Target, glutamate racemase from Eubacteriaceae: MGNKDLPIGVMDSGVGGLTVAKELIRLLPCENVIYFGDSKRMPYGNKTEEEIVYLANKIIEFLENIGVKGILLACNTVSSQIHKLRSNVPLFGIIEAGCEAALDATVNSEIGLIATVATVKSSVYERTLEKMDSSKTILSNDSRKLPKIINDHLERRDLLDIHIKECIDPILEKGNIKELILGCSHFPIIQKEIQELYPNLVLINPASKQVKKIQTYLEEKNFLRQCQDHTVQIYTTNGIEEFKATLNRLEIGEYSLDKVKLLEGD
Starting binder, a nanobody numbered sequentially from its first residue: QVKLEESGGGLVQAGGSLRLSCAASGRNFIIYLMGWFRQTPGKERELVAAIGGLGGRTHYADSVKGRFTISRDNAKSTVYLQMNSLKPEDTAVYYCAAALVSDDWDYWGPGTQVTVSS

The predicted pose of the binder on its target:
């Protein structure tokens, strides 16, 4: 199997990265996809930087053992540590993509962000945006339980509405934003619900821009796969049922889904 | 998990060739880094060759480079070791092994004897 035929890896702490996988399938329909979601250790947003790096490196090793030509870090929390990760293939983070997408959409000086506690504490969105356009600022709030609610209770609209408002209303009280970055891979799963609650916000899903970044890389290297049979293979360390619910909601199409061991004791 | 069983060992004269096979049973064969190890009495097992899940990434011990070739057939869930230009020093029990994460060789076959006579 040559470099063109190698799959693209997508990794996340859970089901949220399927929002990136969906965009990957849509924009690059000839590419084989290997997805890894570490649902047993979700949420990553409450972990230390050292724990996040350790776990991410194990997932990268897993994907490298299969053989991938590049890895999309769909997890914002993992992407905040991208410089500390070890990989023999290119890594494509989601945070730079999110900032680029927000700048494409905005004319305002203030941009909203909802993200995990770890992502907010790292200040990585603020630093990344400042480098791109120092006239812009981030008004952020941490998402606390929302990623877990999405992962485990996607059908409970009452719980979703409560937690969405807890995350977003404080930002709206601080400033007059029009754009809100969905700074966790889980948030685009409920983008419709968020939009219904906040019809005047422009919601920024970084997934499309992240896929365009790897597309550009593959074009430059002449590594794009020619269209023929392609596969979507999904591996998780737990939570088969919540993966099926999210896959159905995202209308992913044909896939294989398997529970696998990543660490001793899994 | 994965269960491994080797075949193809035996007696061969120096300069000859053998092909070892390792049949894997279980799900998700492609997620395993597959390897061949060998062991002589009184010594530790040594890695001879390794191959990634999709077959593009290989590693060989210096003592076998150019003489041995590792390959895999994912449709048959089988790993092969083609051993050419055999030397008496290649005499050992050869083991098939699998790792889910690099250097964690958790799964082993029972081994097959290769004897190279001068």
């Amino acid at each position: 199997m040559g470099n063109k035929d190698l799959p693209i890896g997508v990794m996340d702490s859970g089901v949220g990265g399927l929002t990136v996988a969906k965009e990957l399938i849509r924009l690059l329909p000839c590419e084989n996809v290997i997805y890894f979601g570490d649902s047993k250790r979700m949420p990553y947003g409450n972990k230390t930087e050292e724990e996040i790096v350790y776990l991410a490196n194990k997932i990268i090793e897993f994907l490298e053992n299969i053989g991938v030509k590049g890895i999309l870090l769909a997890c914002n929390t993992v992407s905040s540590q991208i410089h500390k990760l070890r990989s023999n293939v290119p890594l494509f983070g989601i945070i730079e993509a999110g900032c680029e997408a927000a700048l494409d959409a905005t004319v305002n000086s203030e941009i909203g962000l909802i993200a995990t506690v770890a992502t907010v504490k790292s200040s990585v969105y603020e630093r990344t945006l400042e480098k791109m356009d120092s006239s812009k600022t981030i008004l952020s709030n941490d998402s606390r339980k929302l990623p877990k609610i999405i992962n485990d209770h996607l059908e409970r609209r009452d719980l979703l509405d409560i937690h969405i408002k807890e995350c977003i209303d404080p930002i709206l009280e601080k400033g007059n934003i029009k754009e809100l970055i969905l700074g966790c891979s889980h948030f685009p799963i409920i983008q419709k619900e968020i939009q219904e609650l906040y019809p005047n916000l422009v919601l920024i899903n970084p997934a499309s821009k992240q896929v365009k970044k790897i597309q550009t890389y593959l074009e430059e290297k002449n590594f794009l796969r020619q269209c023929q049979d392609h596969t979507v293979q999904i591996y998780t360390t737990n939570g088969i049922e919540e993966f099926k619910a999210t896959l159905n909601r995202l209308e992913i199409g044909e896939y294989s889904l398997d529970k696998v061991k990543l660490l001793e004791g899994d | 998990q994965v269960k491994l069983e080797e075949s193809g060992g035996g007696l061969v004269q120096a300069g000859g060739s053998l092909r070892l096979s390792c049949a894997a049973s279980g799900r998700n064969f492609i997620i395993y880094l597959m390897g061949w190890f060998r062991q002589t009495p009184g010594k530790e097992r040594e890695l001879v060759a390794a191959i990634g899940g999709l077959g593009g990434r290989t590693h060989y011990a210096d003592s076998v480079k150019g003489r041995f070739t590792i390959s895999r057939d994912n449709a048959k869930s089988t790993v092969y070791l083609q051993m050419n230009s055999l030397k008496p020093e290649d005499t050992a029990v050869y083991y098939c092994a699998a790792a889910l994460v690099s250097d964690d060789w958790d799964y082993w076959g029972p081994g097959t004897q290769v004897t190279v006579s001068s």

Structures and outcomes here are all computed; no effect has been tested at the bench.

Client: Take the starting nanobody as the baseline. The first design carries two substitutions, L33I in CDR1 and D106E in CDR3. Leu33 lies against the target's Asn65, while Asp106 has no lasting contact with the target. Stronger binder, weaker binder, or no change?

Consultant: Stronger binder, by prediction, and it becomes the baseline. Ile33 still rests against the target's Asn65, and Glu106 now forms a salt bridge with the target's Lys261. The binder's Asn28 also gains contact with the target's Tyr235, while its Ser102 loses a hydrogen bond to Asn65. Glutamate's extra length probably helps it reach the lysine, but the two substitutions arrive together, so the gain can't yet be assigned.

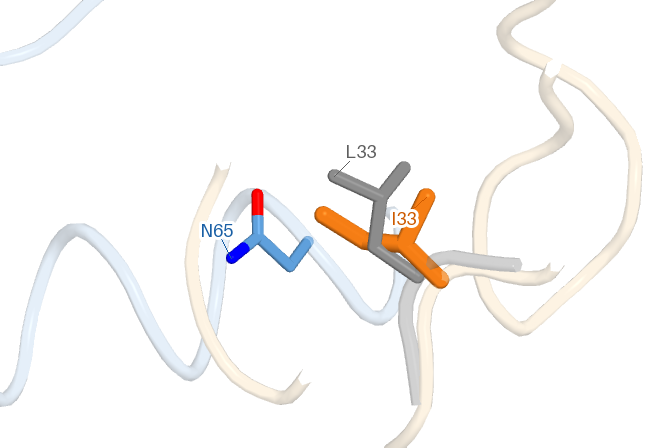
Close-up of L33I, with the old side chain in gray, the new one in orange and the target's Asn65 in blue. These views use one predicted model apiece and draw its polar contacts as dashes; a bond that most other predictions lack is treated as absent in the text.

Client: Next is E106D alone, which shortens the acid that bridges to the target's Lys261. I only have budget for variants that improve binding. Does it qualify?

Consultant: It doesn't; predicted binding falls sharply, and the baseline stays. The model finds no reliable placement for Asp106. The charge is unchanged, so the likely problem is length: aspartate is shorter and may not hold the lysine. Because this substitution stands alone, it shows that Glu106 matters in this baseline.

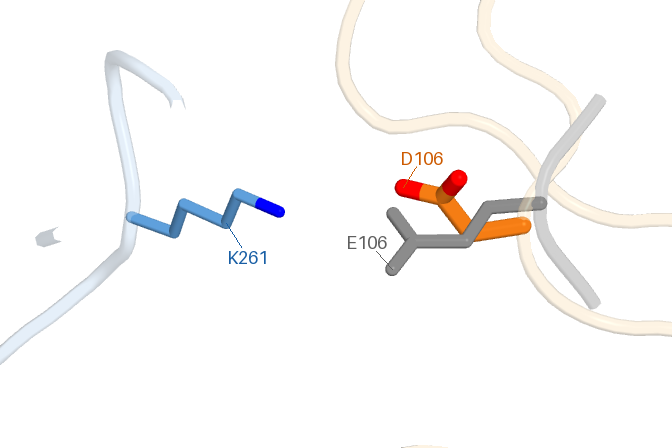
Close-up of E106D, with the target's Lys261.

Client: Now R27S in CDR1 together with L54E in CDR2. Arg27 makes a salt bridge with the target's Asp258. Leu54 sits against the target's Pro7 and Ile66, and its backbone hydrogen-bonds with the backbone of Ile66. Does this pair damage binding to the target?

Consultant: It does; binding is predicted to suffer badly, and the baseline is kept. Neither new residue settles into a dependable position. Serine has no charge to offer Asp258, and glutamate brings a charge to a greasy spot, so either could plausibly do harm. The pair can't say which matters more.

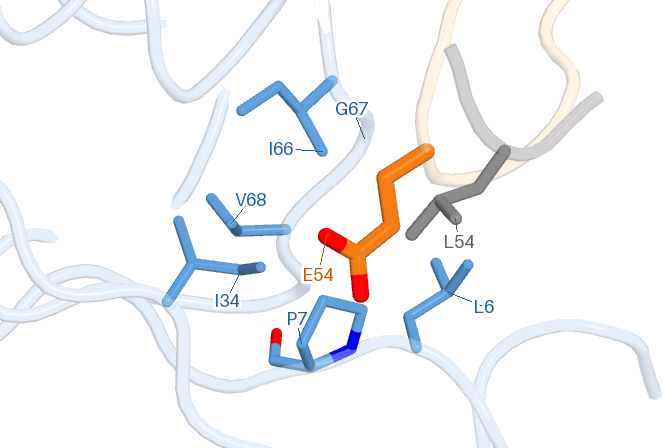
Close-up of L54E, laid onto the earlier design's pose, with the target's Leu6, Pro7, Ile34, Ile66, Gly67 and Val68.

Client: The next design combines G55A in CDR2 with S102K in CDR3. Gly55 has no lasting target contact, and Ser102 only grazes the target's Glu61 and Asn65. Does the pair hurt or help the binder's binding?

Consultant: It helps, according to the model, and this design is the new baseline. Ala55 lightly meets the target's Leu6, Ile66 and Gly67. Lys102 makes a hydrogen bond to Glu61 through its backbone, and the binder's Asn28 gains one to the target's Tyr235. A positive lysine near an acidic glutamate is a sensible match of charge, though the credit remains shared between the two substitutions.

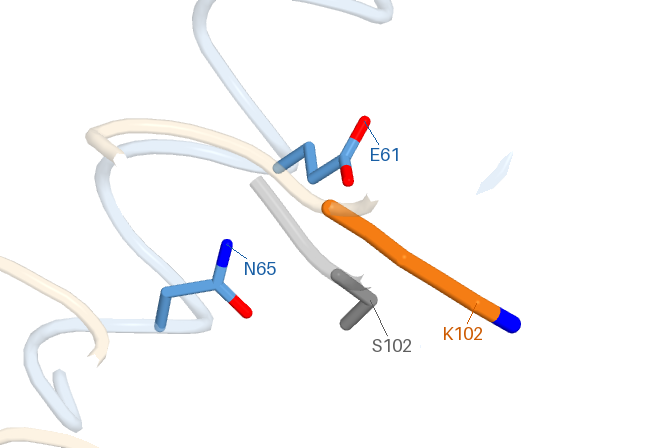
Close-up of S102K, with the target's Glu61 and Asn65.

Client: Back to position 54, with L54Y alone. Leu54 still lies against the target's Pro7 and Ile66 and keeps its backbone pairing with Ile66. Would this variant bind less well than the baseline?

Consultant: Yes, far less well in the predictions, so the baseline holds. Tyr54 keeps every one of those contacts. The one listed loss is elsewhere, a hydrogen bond from the binder's Asn28 to the target's Asp258. That hardly explains so large a drop; tyrosine's extra size and polarity may suit this spot poorly.

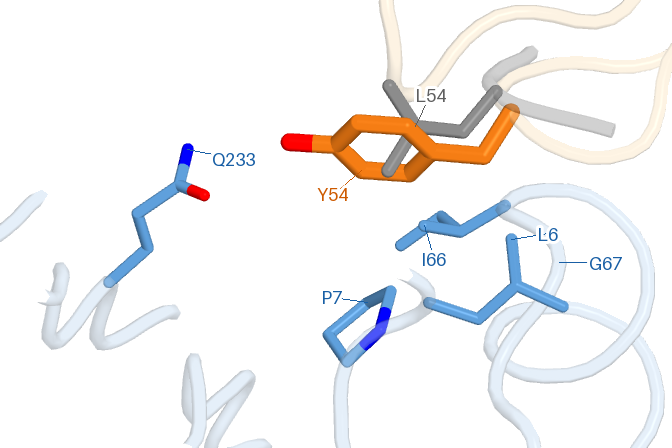
Close-up of L54Y, with the target's Leu6, Pro7, Ile66, Gly67 and Gln233.

Client: What about L54F with E106D? Phenylalanine replaces the leucine beside the target's Pro7 and Ile66, and aspartate replaces the glutamate bridged to Lys261. Should this combination be avoided?

Consultant: Yes, predicted binding drops steeply, and the baseline is unchanged. Neither Phe54 nor Asp106 finds a trustworthy position. E106D alone already causes a large predicted loss in an earlier baseline, so it may account for much of this one. The effect of L54F itself stays open.

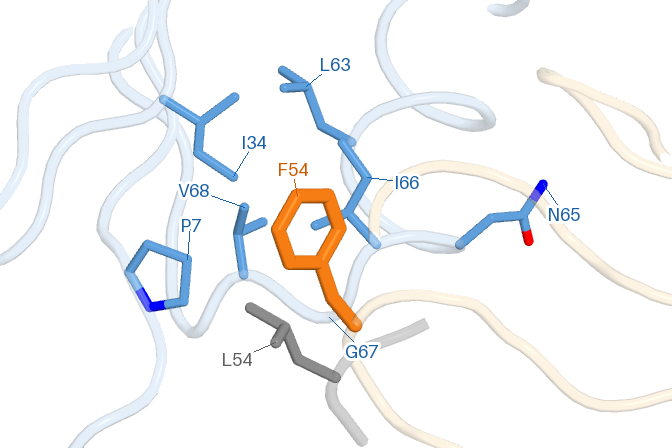
Close-up of L54F, laid onto the earlier design's pose, with the target's Pro7, Ile34, Leu63, Asn65, Ile66, Gly67 and Val68.

Client: Next, N28G in CDR1. Asn28 hydrogen-bonds to the target's Tyr235 and Asp258 and also lies against Tyr235. Stronger, weaker, or no change?

Consultant: Weaker binder, as modelled, though the loss is less severe than in the other failed designs so far. The baseline stays. Gly28 has no steady contact with the target. Glycine lacks a side chain that could replace asparagine's polar contacts, which probably explains the decline.

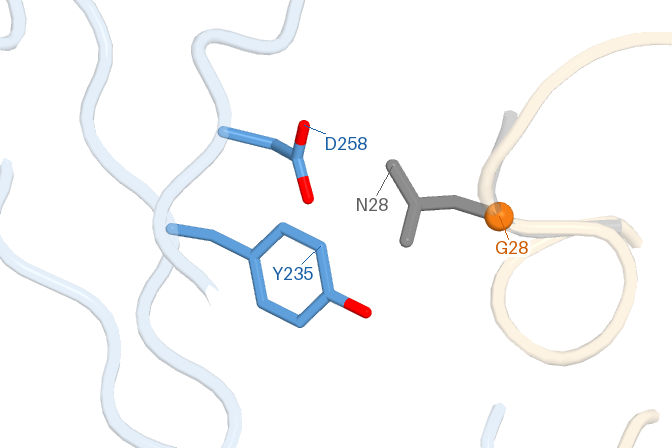
Close-up of N28G, with the target's Tyr235 and Asp258.

Client: I31L is a subtle one. Ile31, in CDR1, nestles against the target's Phe62, Ile66 and Tyr235. Does it qualify for a budget reserved for improvements?

Consultant: It doesn't; binding is predicted to go down by a wide margin, and the baseline remains. The model can't place Leu31 with any certainty. Both residues are nonpolar and equal in size, so the difference presumably lies in shape: isoleucine branches closer to the backbone.

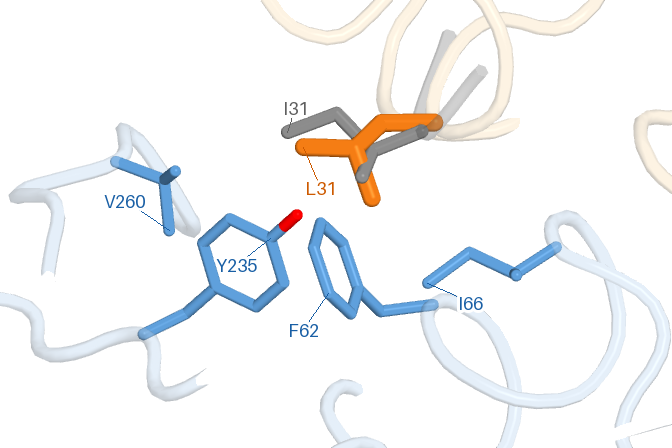
Close-up of I31L, with the target's Phe62, Ile66, Tyr235 and Val260.

Client: In CDR3, L100Y replaces a leucine that rests on the target's Phe62 and Lys261. Does it damage binding?

Consultant: It does, severely, in the predictions, and the baseline stands. Tyr100 keeps both neighbors and adds the target's Val260, while the binder's Asn28 loses its hydrogen bond to Tyr235. More contact at position 100 does not bring better predicted binding. The larger, more polar side chain may be a poor fit, but the contacts alone don't settle it.

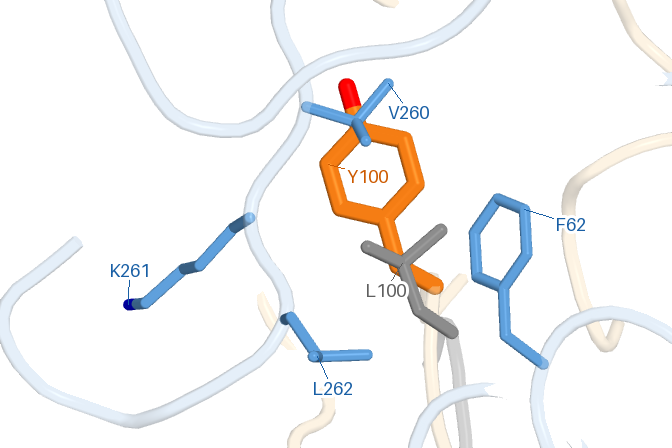
Close-up of L100Y, with the target's Phe62, Val260, Lys261 and Leu262.

Client: Now N28E and I30V, both in CDR1. Asn28 hydrogen-bonds to the target's Tyr235 and Asp258; Ile30 touches Ile66 and Gln233 only lightly. Does this pair hurt or help?

Consultant: It hurts, with a large predicted loss, and the baseline is retained. Glu28 keeps a hydrogen bond to Tyr235 but places its negative charge near the target's Asp258, also negative. Val30 has no lasting contact. Charge repulsion is a likely contributor, although I30V isn't tested separately.

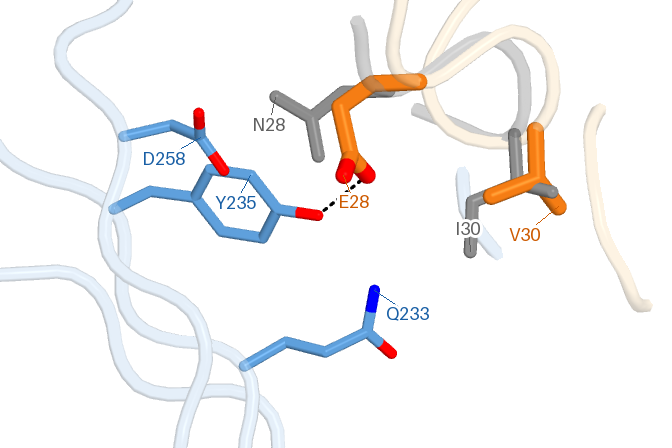
Close-up of N28E and I30V, with the target's Gln233, Tyr235 and Asp258.

Client: Position 100 again, this time L100V. The leucine still sits on the target's Phe62 and Lys261. Would this variant bind less well than the baseline?

Consultant: No, it is expected to bind better, and it becomes the baseline. Val100 keeps both contacts. Elsewhere, the binder's Val101 and Lys102 lose their contacts with the target's Glu61, and its Asp104 comes near Glu264, another acid. Those changes don't explain a gain. Perhaps a smaller nonpolar side chain simply fits better here.

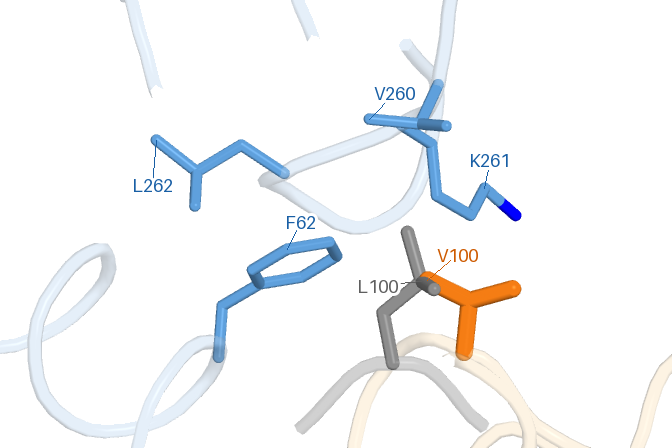
Close-up of L100V, with the target's Phe62, Val260, Lys261 and Leu262.

Client: G53I puts a bulky side chain in CDR2 where Gly53 pairs backbone to backbone with the target's Asn65. Should it be avoided?

Consultant: Yes, predicted binding drops heavily, and the baseline stays put. Ile53 has no reliable modelled position. The added bulk probably disturbs the close backbone pairing that glycine allows.

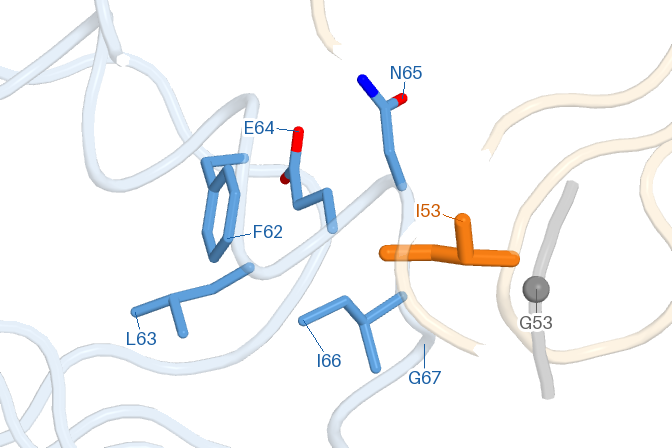
Close-up of G53I, laid onto the earlier design's pose, with the target's Phe62, Leu63, Glu64, Asn65, Ile66 and Gly67.

Client: A milder change at that glycine, G53A, comes with I33L. Ile33 and Gly53 both meet the target's Asn65, the latter through its backbone. Stronger, weaker, or no change?

Consultant: Weaker binder, and by a large predicted margin; the baseline is untouched. Neither Leu33 nor Ala53 is placed with confidence. Even a small side chain at 53 may be too much, but the return to leucine at 33 could also contribute.

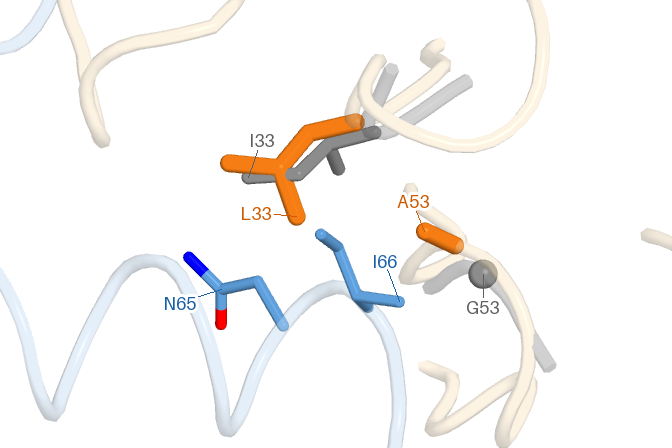
Close-up of G53A and I33L, with the target's Asn65 and Ile66.

Client: Then I30W with V100Q. Ile30 makes slight contact with the target's Ile34, Ile66, Gln233 and Tyr235, and Val100 lies against Phe62 and Lys261. Does this pair qualify as an improvement?

Consultant: It doesn't; computed binding goes down sharply, and the baseline stays. Trp30 gains real contact with Gln233 and a hydrogen bond to Tyr235. Gln100's side chain hydrogen-bonds to the backbone of Lys261, but its contact with Phe62 is gone. A polar side chain probably suits the place beside that phenylalanine poorly, though the tryptophan could share the blame.

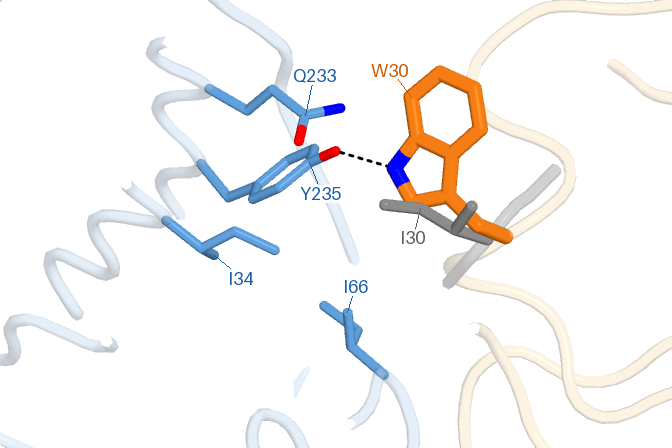
Close-up of I30W, with the target's Ile34, Ile66, Gln233 and Tyr235.

Client: V101L enlarges a CDR3 side chain that rests on the target's Lys261 and Leu263. Does it damage binding?

Consultant: It doesn't; binding is predicted to improve, giving a new baseline. Leu101 now lies against the target's Glu61, Phe62 and Leu262. Backbone hydrogen bonds also appear from the binder's Val100 to Asn65 and from its Lys102 to Glu61, while Asn28 loses its bond to Asp258. The larger nonpolar side chain likely covers more of the greasy surface.

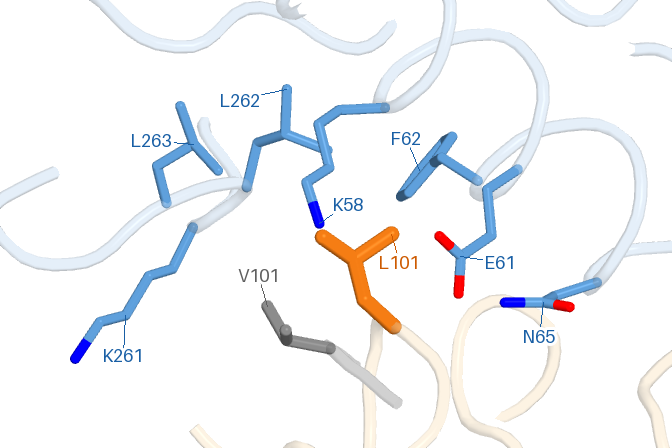
Close-up of V101L, with the target's Lys58, Glu61, Phe62, Asn65, Lys261, Leu262 and Leu263.

Client: Last, R27P and G52D. Arg27 holds its salt bridge with the target's Asp258, and Gly52 lightly touches Asn65. Does the pair hurt or help?

Consultant: It hurts, with a large predicted drop, so the baseline stands. Pro27 makes no steady contact, Asp52 only skims the target's Glu64, Asn65 and Gly67, and the binder's Ile31 loses touch with Ile66. Losing the arginine's charge is a probable cause, but an acid near Glu64 may add to it.

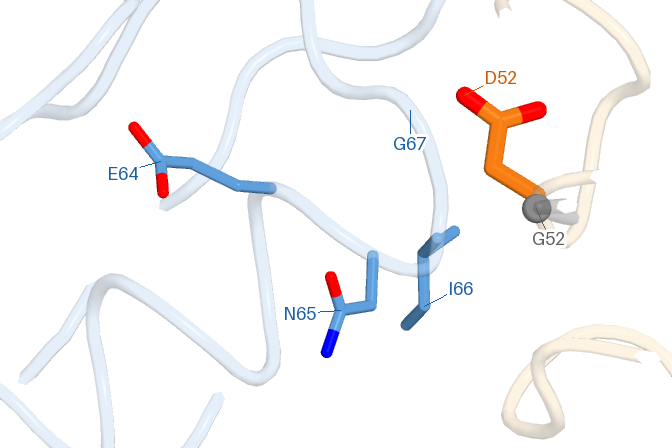
Close-up of G52D, with the target's Glu64, Asn65, Ile66 and Gly67.

Client: Which design finishes best?

Consultant: The one carrying V101L, which is predicted to bind far better than the starting nanobody. It combines L33I, G55A, L100V, V101L, S102K and D106E.
Best design: QVKLEESGGGLVQAGGSLRLSCAASGRNFIIYIMGWFRQTPGKERELVAAIGGLAGRTHYADSVKGRFTISRDNAKSTVYLQMNSLKPEDTAVYYCAAAVLKDDWEYWGPGTQVTVSS

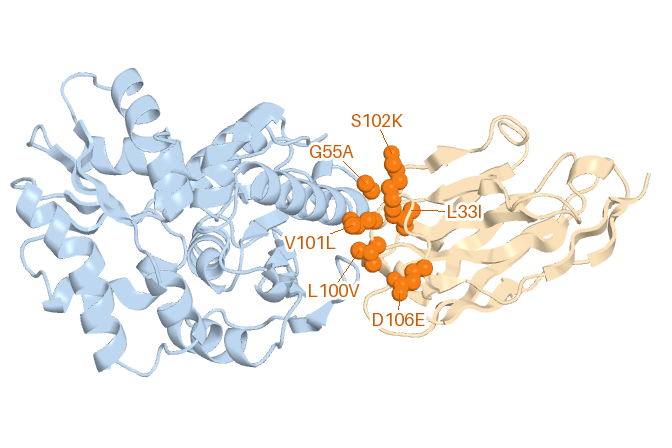
The whole final complex, with the target in pale blue, the binder in pale orange and the side chains that differ from the start as orange spheres.

Client: What does this target want from a binder?

Consultant: The predictions favor a nonpolar core with charged or polar contacts around it. At 31, keep isoleucine against the target's Phe62, Ile66, Tyr235 and Val260; even leucine is costly. At 54, keep leucine beside Pro7 and Ile66: tyrosine fails alone, while glutamate and phenylalanine fail only in company. In CDR3, a compact valine at 100 and a larger leucine at 101 work best. Avoid tyrosine at 100, and be wary of glutamine there.

Around that core, match charge and length. Glutamate at 106 suits Lys261, and aspartate is too weak a substitute. Arginine at 27 suits Asp258, though both of its replacements are tested alongside other substitutions. Asparagine at 28 serves Tyr235 and Asp258; glycine there loses binding, and glutamate is suspect.

Leave Gly53 bare so that its backbone can pair with Asn65: isoleucine fails alone, and alanine fails in a pair. Isoleucine at 33, alanine at 55 and lysine at 102 belong to the best design, but their separate contributions remain unknown. Finally, don't judge by contacts alone: tyrosine at 54 and at 100 keeps its neighbors and still scores as a much weaker predicted binder.